The target is an ArnR1-like winged helix-turn-helix domain-containing protein from unclassified Candidatus Bathyarchaeota.

Target sequence, possibly one domain of the protein: MREDIPISERVLQTLHNLCATAPDLARRSEELARFLQLDMAEVERILEEYGCEGYVECYTNAEGGKRFYLTGKGIIKVCALFT

Starting antibody Fv, numbered sequentially along each chain: VH: EVQLVQSGAEVKKPGDSLKISCKGSGYTFTDYDIGWVRQKPGKGLEWMGIIHPSFSGTRYSPSSLGQVSISVDKSISTAYLQWSSLKASDTAMYYCARLEKLPNDLGNRRYIAYWGQGTLVTVSS VL: QSVLTQPPSVSAAPGQKVTISCSGSNSKFGSLAVSWYQQLPETAPKLLIYENNKRPSGIPDRFSGSKSGTSATLGITGLQTGDEADYYCGTAASFSNPPVFGTGTKVTVL

In silico complex, binder last:
Amino acid sequence: MREDIPISERVLQTLHNLCATAPDLARRSEELARFLQLDMAEVERILEEYGCEGYVECYTNAEGGKRFYLTGKGIIKVCALFT
Amino acid sequence: EVQLVQSGAEVKKPGDSLKISCKGSGYTFTDYDIGWVRQKPGKGLEWMGIIHPSFSGTRYSPSSLGQVSISVDKSISTAYLQWSSLKASDTAMYYCARLEKLPNDLGNRRYIAYWGQGTLVTVSS
Amino acid sequence: QSVLTQPPSVSAAPGQKVTISCSGSNSKFGSLAVSWYQQLPETAPKLLIYENNKRPSGIPDRFSGSKSGTSATLGITGLQTGDEADYYCGTAASFSNPPVFGTGTKVTVL
């Protein structure tokens, strides 16, 4: 079992590593779940919680599915995790 | 001058479809989010959802999800609120709203800076 | 499901001051940005206060806002008959955080 980074922090770090930092760069929950090898419902729960804190924004478009990207506040949080 | 002009009042029956509009003028329509707020007769304000016109990204309140559709036509600077099958409980005043970002806010928080005049929808048998 | 609690009504004579409270039970209320809206009879709401205490251009300084802890307050001094309206507080909106509105307060000028 890999224990070097908590799951919730890995989810934020993945958004940052994928450059999901603007609405048009947002990543689908299915893509994030596949990349992280996590259940999609768990990824969405974690990201919605970060959304409540203002680190992430979530929207749906006409194609369906939730998309997530980091706010400026989220970028600062991710950067603080690696200092 | 920023203006949000909504379509006229509607009288409908349960089961009818309806699409109401909100035309923005006096600003670059695609730069600002549009929200929808309803106010049932004699009641307070209730959030329905938000759309960003440039990428048509939406987010609905739990009570509105699956019940209405929010869309835009950015070529005519117009946002829409649409029902496929109206219920009597949909009787309300519907406002569109232009959201404005809080200055220097890194969390992308917004407030309602401008309101449309409202569209009264009456659904009765 | 969340709602912000306001008193149903307040009243005072012309020239007097009224205050309207807005309180939430959500543990995150203290970090929220609060706005206030005036709804005159038969009209759309209008922004009075944003970001807790800021007035947009055109709003007279007899309207004031403050926030502390789990409560926000709108103050109206020099009450005028034209201030008779419903007043709503509301939290800031984002795609991930829908705004929550207060229950509304009717101001009556005696």

Nothing here was measured in the lab: all structures and effects on binding are computational predictions.

The first mutant carries light-chain Ser96→Asn, in CDR-L3, and its predicted binding is stronger than the starting design's. Serine rests against the target's Gly51 and hydrogen-bonds to the backbone of Val56 and Cys58, on a nearby strand. Asparagine gives up the Val56 bond but keeps the other two contacts, adds a hydrogen bond to the target's Glu48 and packs against Glu57. Its longer, polar side chain seems able to span the gap between the helix bearing Glu48 and that strand. This apparently outweighs a further loss, the hydrogen bond from heavy-chain Arg59 to the target's Cys58 backbone. The mutant becomes the best design so far.

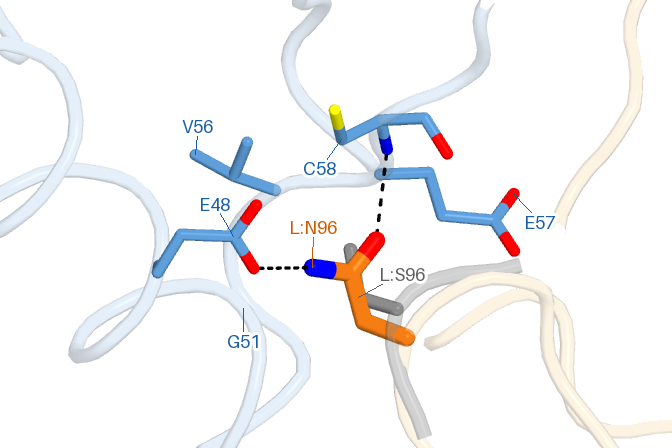
Light-chain Ser96→Asn beside target Glu48, Gly51, Val56, Glu57 and Cys58, with the old side chain in gray, the new one in orange and the target's residues in blue. Only one of the repeated predictions is pictured each time, with dashes for its possible hydrogen bonds; only those that persist from model to model count as bonds in the text.

Next, heavy-chain Asn104→Asp in CDR-H3 is paired with light-chain Asn96→Ser. Predicted binding is weaker than for the best design so far. Position 104 has no lasting contact with the target as either residue. Serine at 96 loses the hydrogen bond to the target's Glu48 and the packing on Glu57, while heavy-chain Arg59 regains its bond to the Cys58 backbone. Undoing the earlier gain is the likely cause, though the added negative charge could also play a part. Asn96 stays.

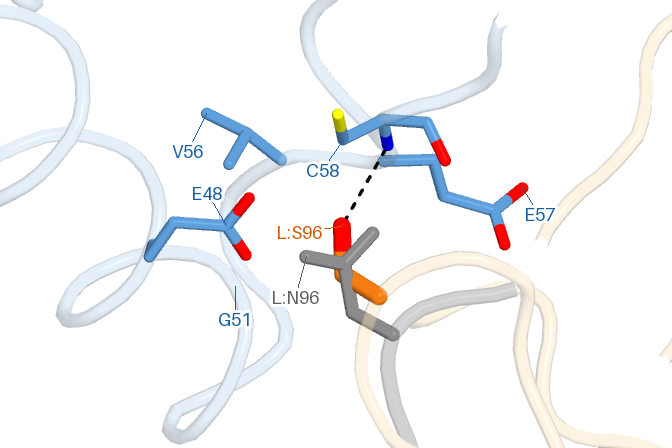
Light-chain Asn96→Ser, with target Glu48, Gly51, Val56, Glu57 and Cys58.

Combining heavy-chain Ser56→Asn in CDR-H2 with light-chain Asn97→Leu in CDR-L3 leaves predicted binding about the same. Both serine and asparagine at 56 only graze the target's Thr60 and Asn61. At 97, leucine still leans on the target's Cys52, but its hydrocarbon side chain cannot make asparagine's hydrogen bonds to the backbone of Gly51 and Cys52. Those bonds may be worth little, or something else in the pair may compensate for them. Neither mutation is kept.

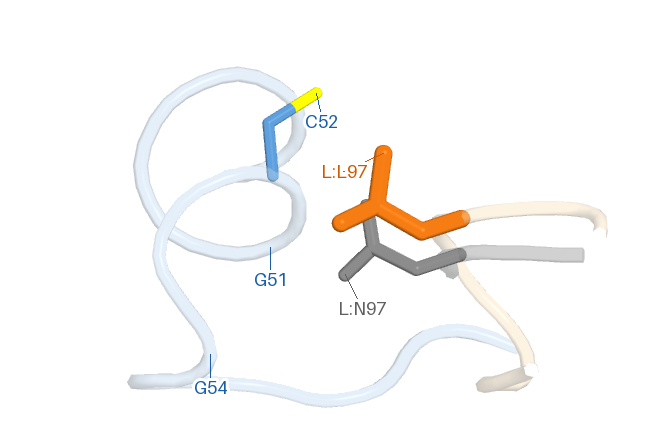
Light-chain Asn97→Leu near target Gly51, Cys52 and Gly54.

With heavy-chain Leu106→Pro in CDR-H3 and light-chain Phe95→Met in CDR-L3, predicted binding weakens. Proline preserves what leucine does, packing on the target's helical Gly72 and Lys73 and making backbone-to-backbone hydrogen bonds with them. Methionine keeps the backbone hydrogen bond to the target's Glu57 and the packing against it, but loses phenylalanine's contact with Tyr59. That missing aromatic contact is a plausible cost. Proline also restricts the shape of a loop, however, so the two effects cannot be separated. Both mutations are dropped.

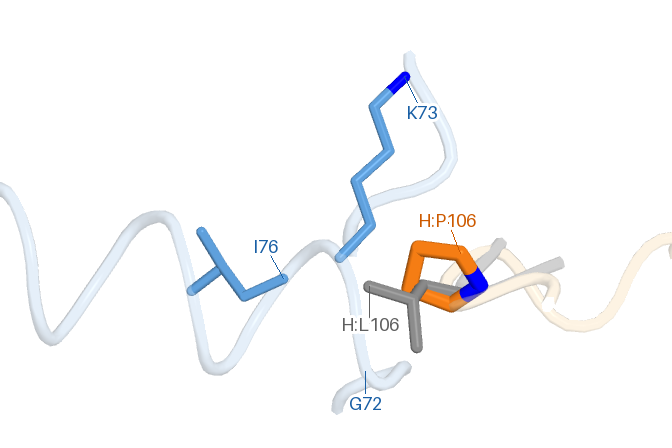
Heavy-chain Leu106→Pro next to target Gly72, Lys73 and Ile76.

Heavy-chain Gly107→Asp in CDR-H3 comes together with light-chain Ser94→Pro in CDR-L3, and predicted binding is much weaker. Beforehand, Gly107 just brushes the target's Gly54, Thr71 and Lys73, and Ser94 lightly touches Glu57. The mutant has no reliably placed complex from which to read new contacts. Glycine can adopt backbone angles that aspartate finds costly, and proline limits those that serine allows, so either mutation might distort a loop whose neighboring residues grip the target. Neither is carried forward.

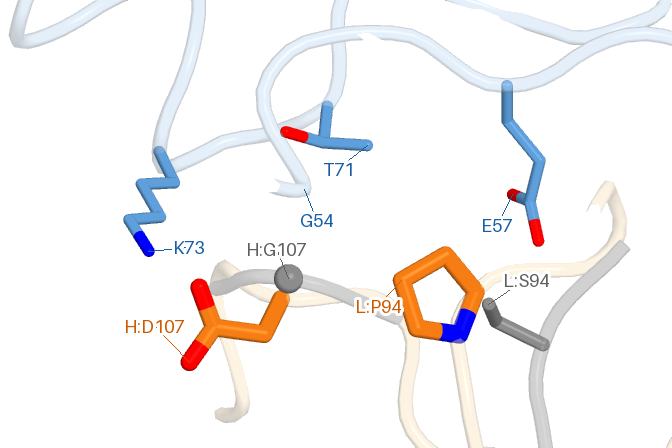
Light-chain Ser94→Pro and heavy-chain Gly107→Asp, with target Gly54, Glu57, Thr71 and Lys73.

The single mutation heavy-chain His52→Leu, in CDR-H2, gives weaker predicted binding. Histidine has no persistent contact with the target here, whereas leucine packs against its Pro23 and Tyr59. A new hydrophobic contact would ordinarily look helpful, so the contacts do not explain this result. Histidine may help hold its own loop in shape, and it remains in the design.

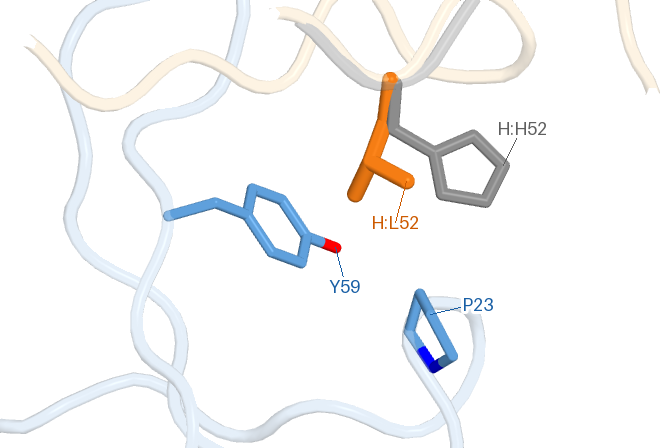
Heavy-chain His52→Leu beside target Pro23 and Tyr59.

For light-chain Asn96→Leu, predicted binding is far weaker. Leucine is close to asparagine in size and packs widely, against the target's Glu48, Gly51, Val56, Glu57 and Cys58. But the hydrogen bonds to Glu48 and the Cys58 backbone are gone, and heavy-chain Arg59 now lies near the target's Lys66, another positive charge. Covering polar groups without giving them a partner is probably expensive. Taken with the serine variants, this suggests that position 96 needs both reach and hydrogen bonding, and asparagine is retained.

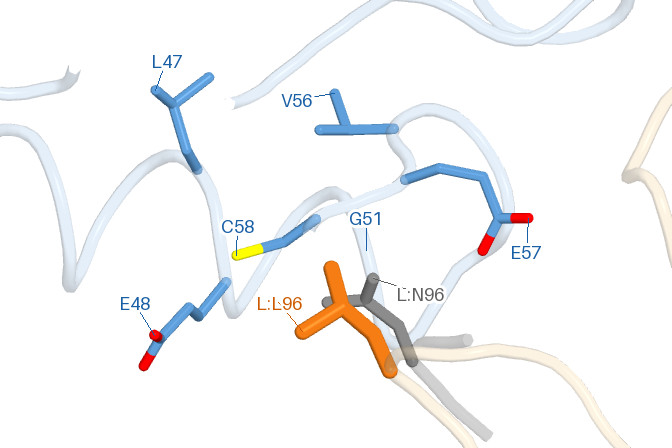
Light-chain Asn96→Leu among target Leu47, Glu48, Gly51, Val56, Glu57 and Cys58.

Predicted binding is weaker when heavy-chain Ser56→Val is made alone. Like serine, valine makes only glancing contact with the target's Thr60 and Asn61, and it adds a similarly faint one with Ala62. So small a difference offers no clear explanation. This CDR-H2 position at the rim may prefer a polar residue, which would also fit the unchanged outcome of the pair containing Asn56. Serine stays.

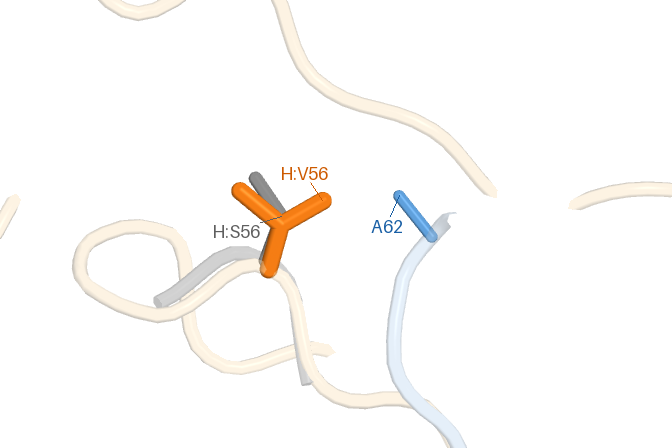
Heavy-chain Ser56→Val near target Ala62.

Another mutant joins heavy-chain Phe55→Tyr in CDR-H2 to light-chain Phe95→Gly, with much weaker predicted binding as the result. In the best design so far, Phe55 lies against the target's loop residues Pro23 and Asp24, and tyrosine keeps only Pro23. Glycine at 95 loses the packing on the target's Glu57 and Tyr59 and the backbone hydrogen bond to Glu57, leaving only faint contacts.

The neighbors shift too. Light-chain Asn96 stops packing on Glu57 and gains a backbone bond to the target's Gly51, light-chain Asn97 loses its own bond to Gly51, and heavy-chain Leu106 reaches the target's Ile76. Removing the ring at 95 probably unsettles CDR-L3, although the tyrosine may share the blame. The pair is discarded.

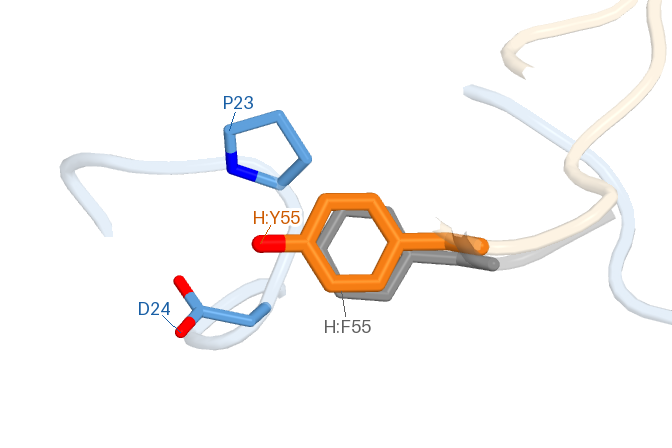
Heavy-chain Phe55→Tyr beside target Pro23 and Asp24.

On its own, heavy-chain Phe55→Glu makes predicted binding much weaker. Glutamate still packs against the target's Pro23 and Asp24, but it sets a negative charge beside an aspartate and offers proline a poorer hydrophobic partner. Heavy-chain His52 picks up packing on the target's Tyr59 and a hydrogen bond to Tyr69, which evidently do not make up the difference. The chemistry of the side chain seems to matter more than which residues it touches. The glutamate is not kept.

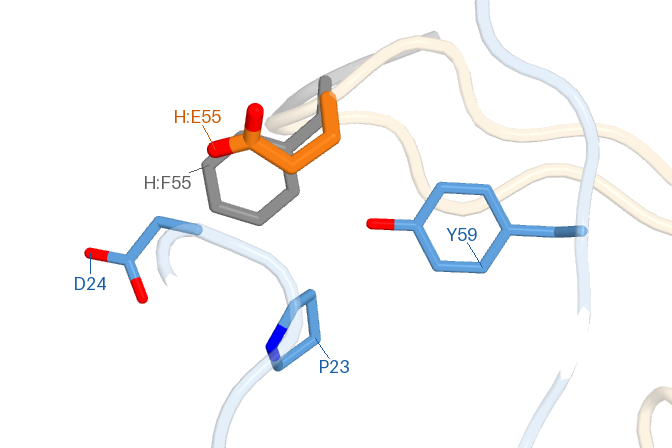
Heavy-chain Phe55→Glu, with target Pro23, Asp24 and Tyr59.

Heavy-chain Arg110→Thr changes CDR-H3, and predicted binding comes out far weaker. Arginine forms a salt bridge with Glu57 on the target's strand, while the short, uncharged threonine makes no sustained contact at all. Several antibody residues gather around Glu57, and the arginine probably matters because it balances that carboxylate's charge. Arg110 remains.

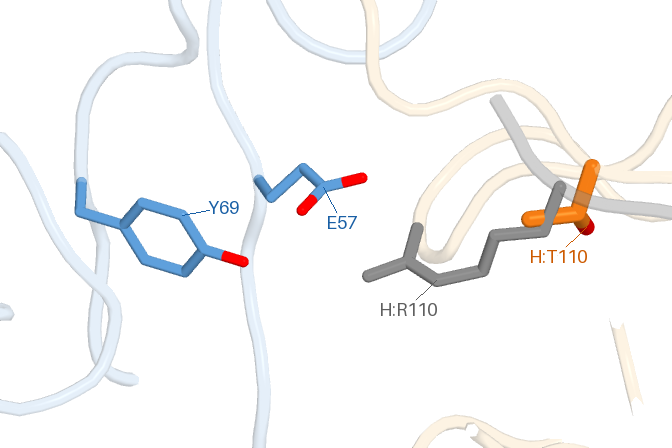
Heavy-chain Arg110→Thr near target Glu57 and Tyr69.

In the same loop, heavy-chain Asn108→Gly leads to much weaker predicted binding. Asparagine hydrogen-bonds to the target's Glu57 and packs against both Glu57 and Thr71. Glycine has no side chain for either job and scarcely reaches Glu57. The loss of another polar partner for that glutamate is a likely cause, perhaps along with a floppier loop. Asparagine is kept.

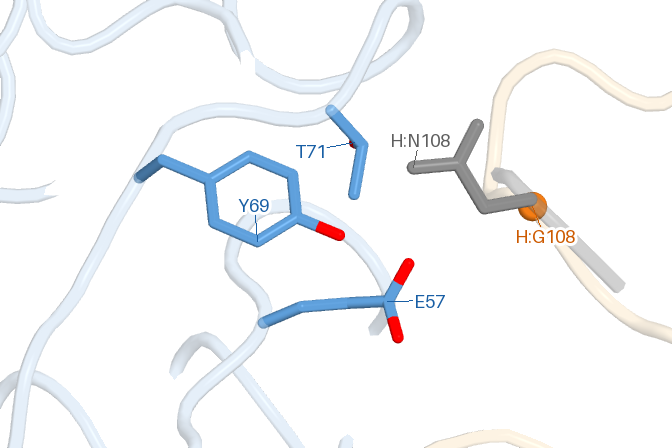
Heavy-chain Asn108→Gly, with target Glu57, Tyr69 and Thr71.

Two heavy-chain mutations, Phe55→Leu and Leu106→Ile, together give stronger predicted binding. Leucine at 55 keeps phenylalanine's contacts with the target's Pro23 and Asp24 and also packs on Tyr59. Isoleucine at 106 makes the same packing contacts and backbone hydrogen bonds with the target's Gly72 and Lys73 as leucine does. Elsewhere, light-chain Asn97 loses its bond to the target's Cys52 backbone.

A branched, nonpolar side chain may fit between Pro23 and Tyr59 better than a flat ring, or isoleucine may steady CDR-H3. Neither mutation is tested alone, so the credit belongs to the pair. Both join light-chain Asn96 in the new best design so far.

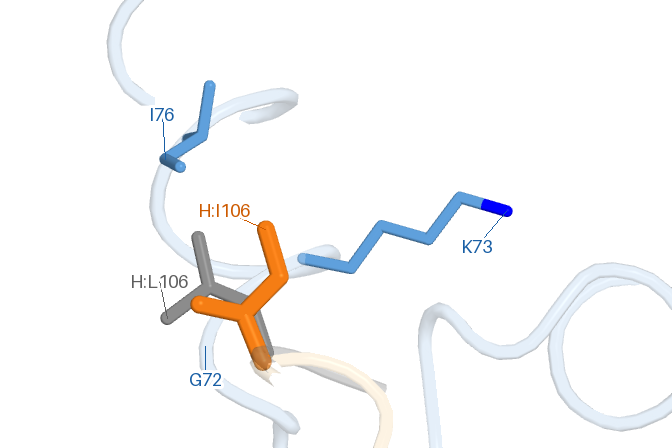
Heavy-chain Leu106→Ile against target Gly72, Lys73 and Ile76.

Made on that background, heavy-chain Asn108→Tyr has far weaker predicted binding. Asparagine's hydrogen bond to the target's Glu57 and its packing on Glu57 and Thr71 cannot be compared with new contacts, because the mutant's position on the target is too uncertain. The large ring may simply not fit. With glycine also faring badly, the site appears to suit a compact polar side chain, and Asn108 stays.

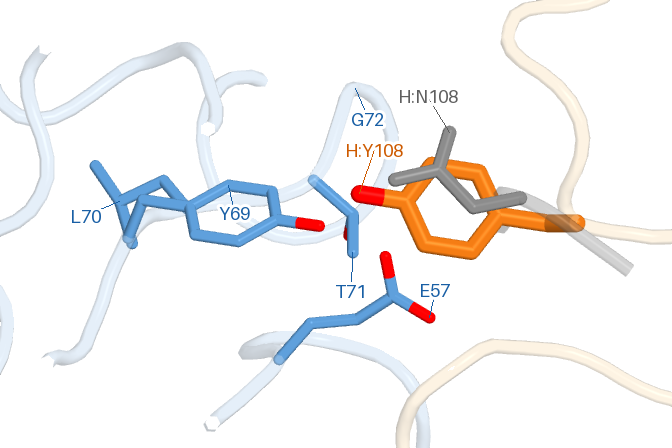
Heavy-chain Asn108→Tyr laid onto the earlier design's pose, with target Glu57, Tyr69, Leu70, Thr71 and Gly72.

When heavy-chain Thr58→His in CDR-H2 is combined with heavy-chain Arg110→Tyr, predicted binding is much weaker. Thr58 makes a backbone-to-backbone hydrogen bond with the target's Thr60 and a further bond to that residue's backbone, while Arg110 supplies the salt bridge to Glu57. No trustworthy arrangement of the complex emerges for the mutant. Tyrosine cannot replace the positive charge, and the earlier threonine mutant suggests that this loss could be enough. The effect of histidine at 58 remains unknown, and neither mutation is adopted.

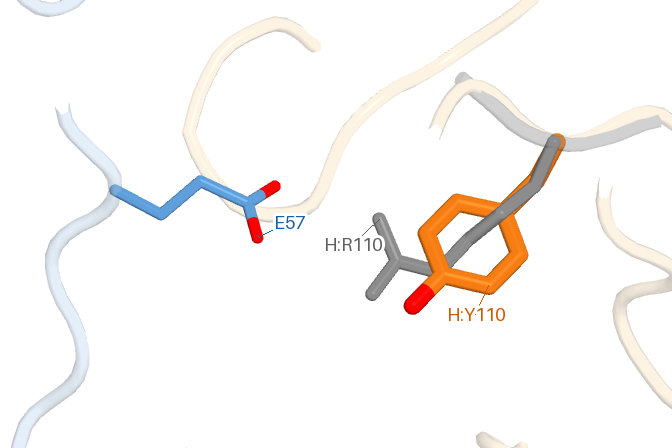
Heavy-chain Arg110→Tyr laid onto the earlier design's pose, beside target Glu57.

The best design overall carries light-chain Ser96→Asn with heavy-chain Phe55→Leu and Leu106→Ile. Its predicted binding is stronger than the starting design's, and its interface is modelled with confidence.

Final sequence: VH: EVQLVQSGAEVKKPGDSLKISCKGSGYTFTDYDIGWVRQKPGKGLEWMGIIHPSLSGTRYSPSSLGQVSISVDKSISTAYLQWSSLKASDTAMYYCARLEKLPNDIGNRRYIAYWGQGTLVTVSS VL: QSVLTQPPSVSAAPGQKVTISCSGSNSKFGSLAVSWYQQLPETAPKLLIYENNKRPSGIPDRFSGSKSGTSATLGITGLQTGDEADYYCGTAASFNNPPVFGTGTKVTVL

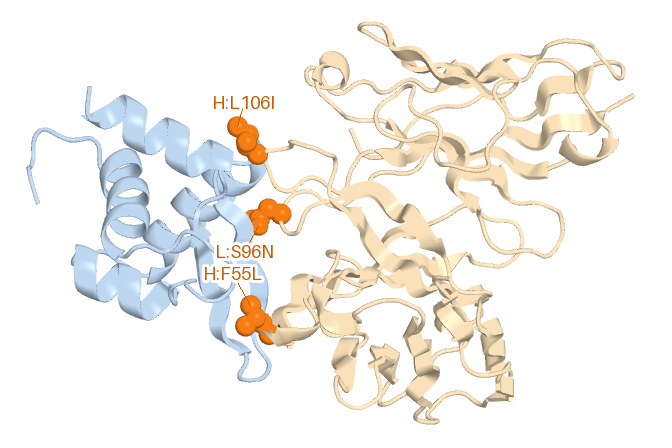
The whole final complex, with the target in pale blue, the antibody in pale orange and the side chains that differ from the start as orange spheres.

For this target, the predictions favor a binder that surrounds Glu57 with suitable partners: a positive charge from heavy-chain Arg110, a compact hydrogen-bonding side chain from heavy-chain Asn108, and a backbone bond from light-chain Phe95. That phenylalanine also covers the target's Tyr59, though its value is inferred only from double mutants. Light-chain position 96 does best with asparagine, which links the target's Glu48 to the Cys58 backbone.

Near the target's Pro23, Asp24 and Tyr59, the predictions favor a nonpolar residue at heavy-chain 55, with leucine doing best in company with Ile106 against the target's Gly72 and Lys73. The final model also retains the backbone pairing of heavy-chain Thr58 with the target's Thr60, and salt bridges from heavy-chain Arg59 to Glu48 and light-chain Lys28 to Glu53, none of them tested in isolation.

The predictions disfavor a negative charge at heavy-chain 55, removing the charge at heavy-chain 110, and either stripping or greatly enlarging the side chain at heavy-chain 108. Paired mutations also urge caution with glycine and proline swaps in CDR-H3 and CDR-L3. Extra hydrophobic contact is no guarantee of improvement: leucine at heavy-chain 52 or light-chain 96 touches more of the target, yet predicted binding is weaker.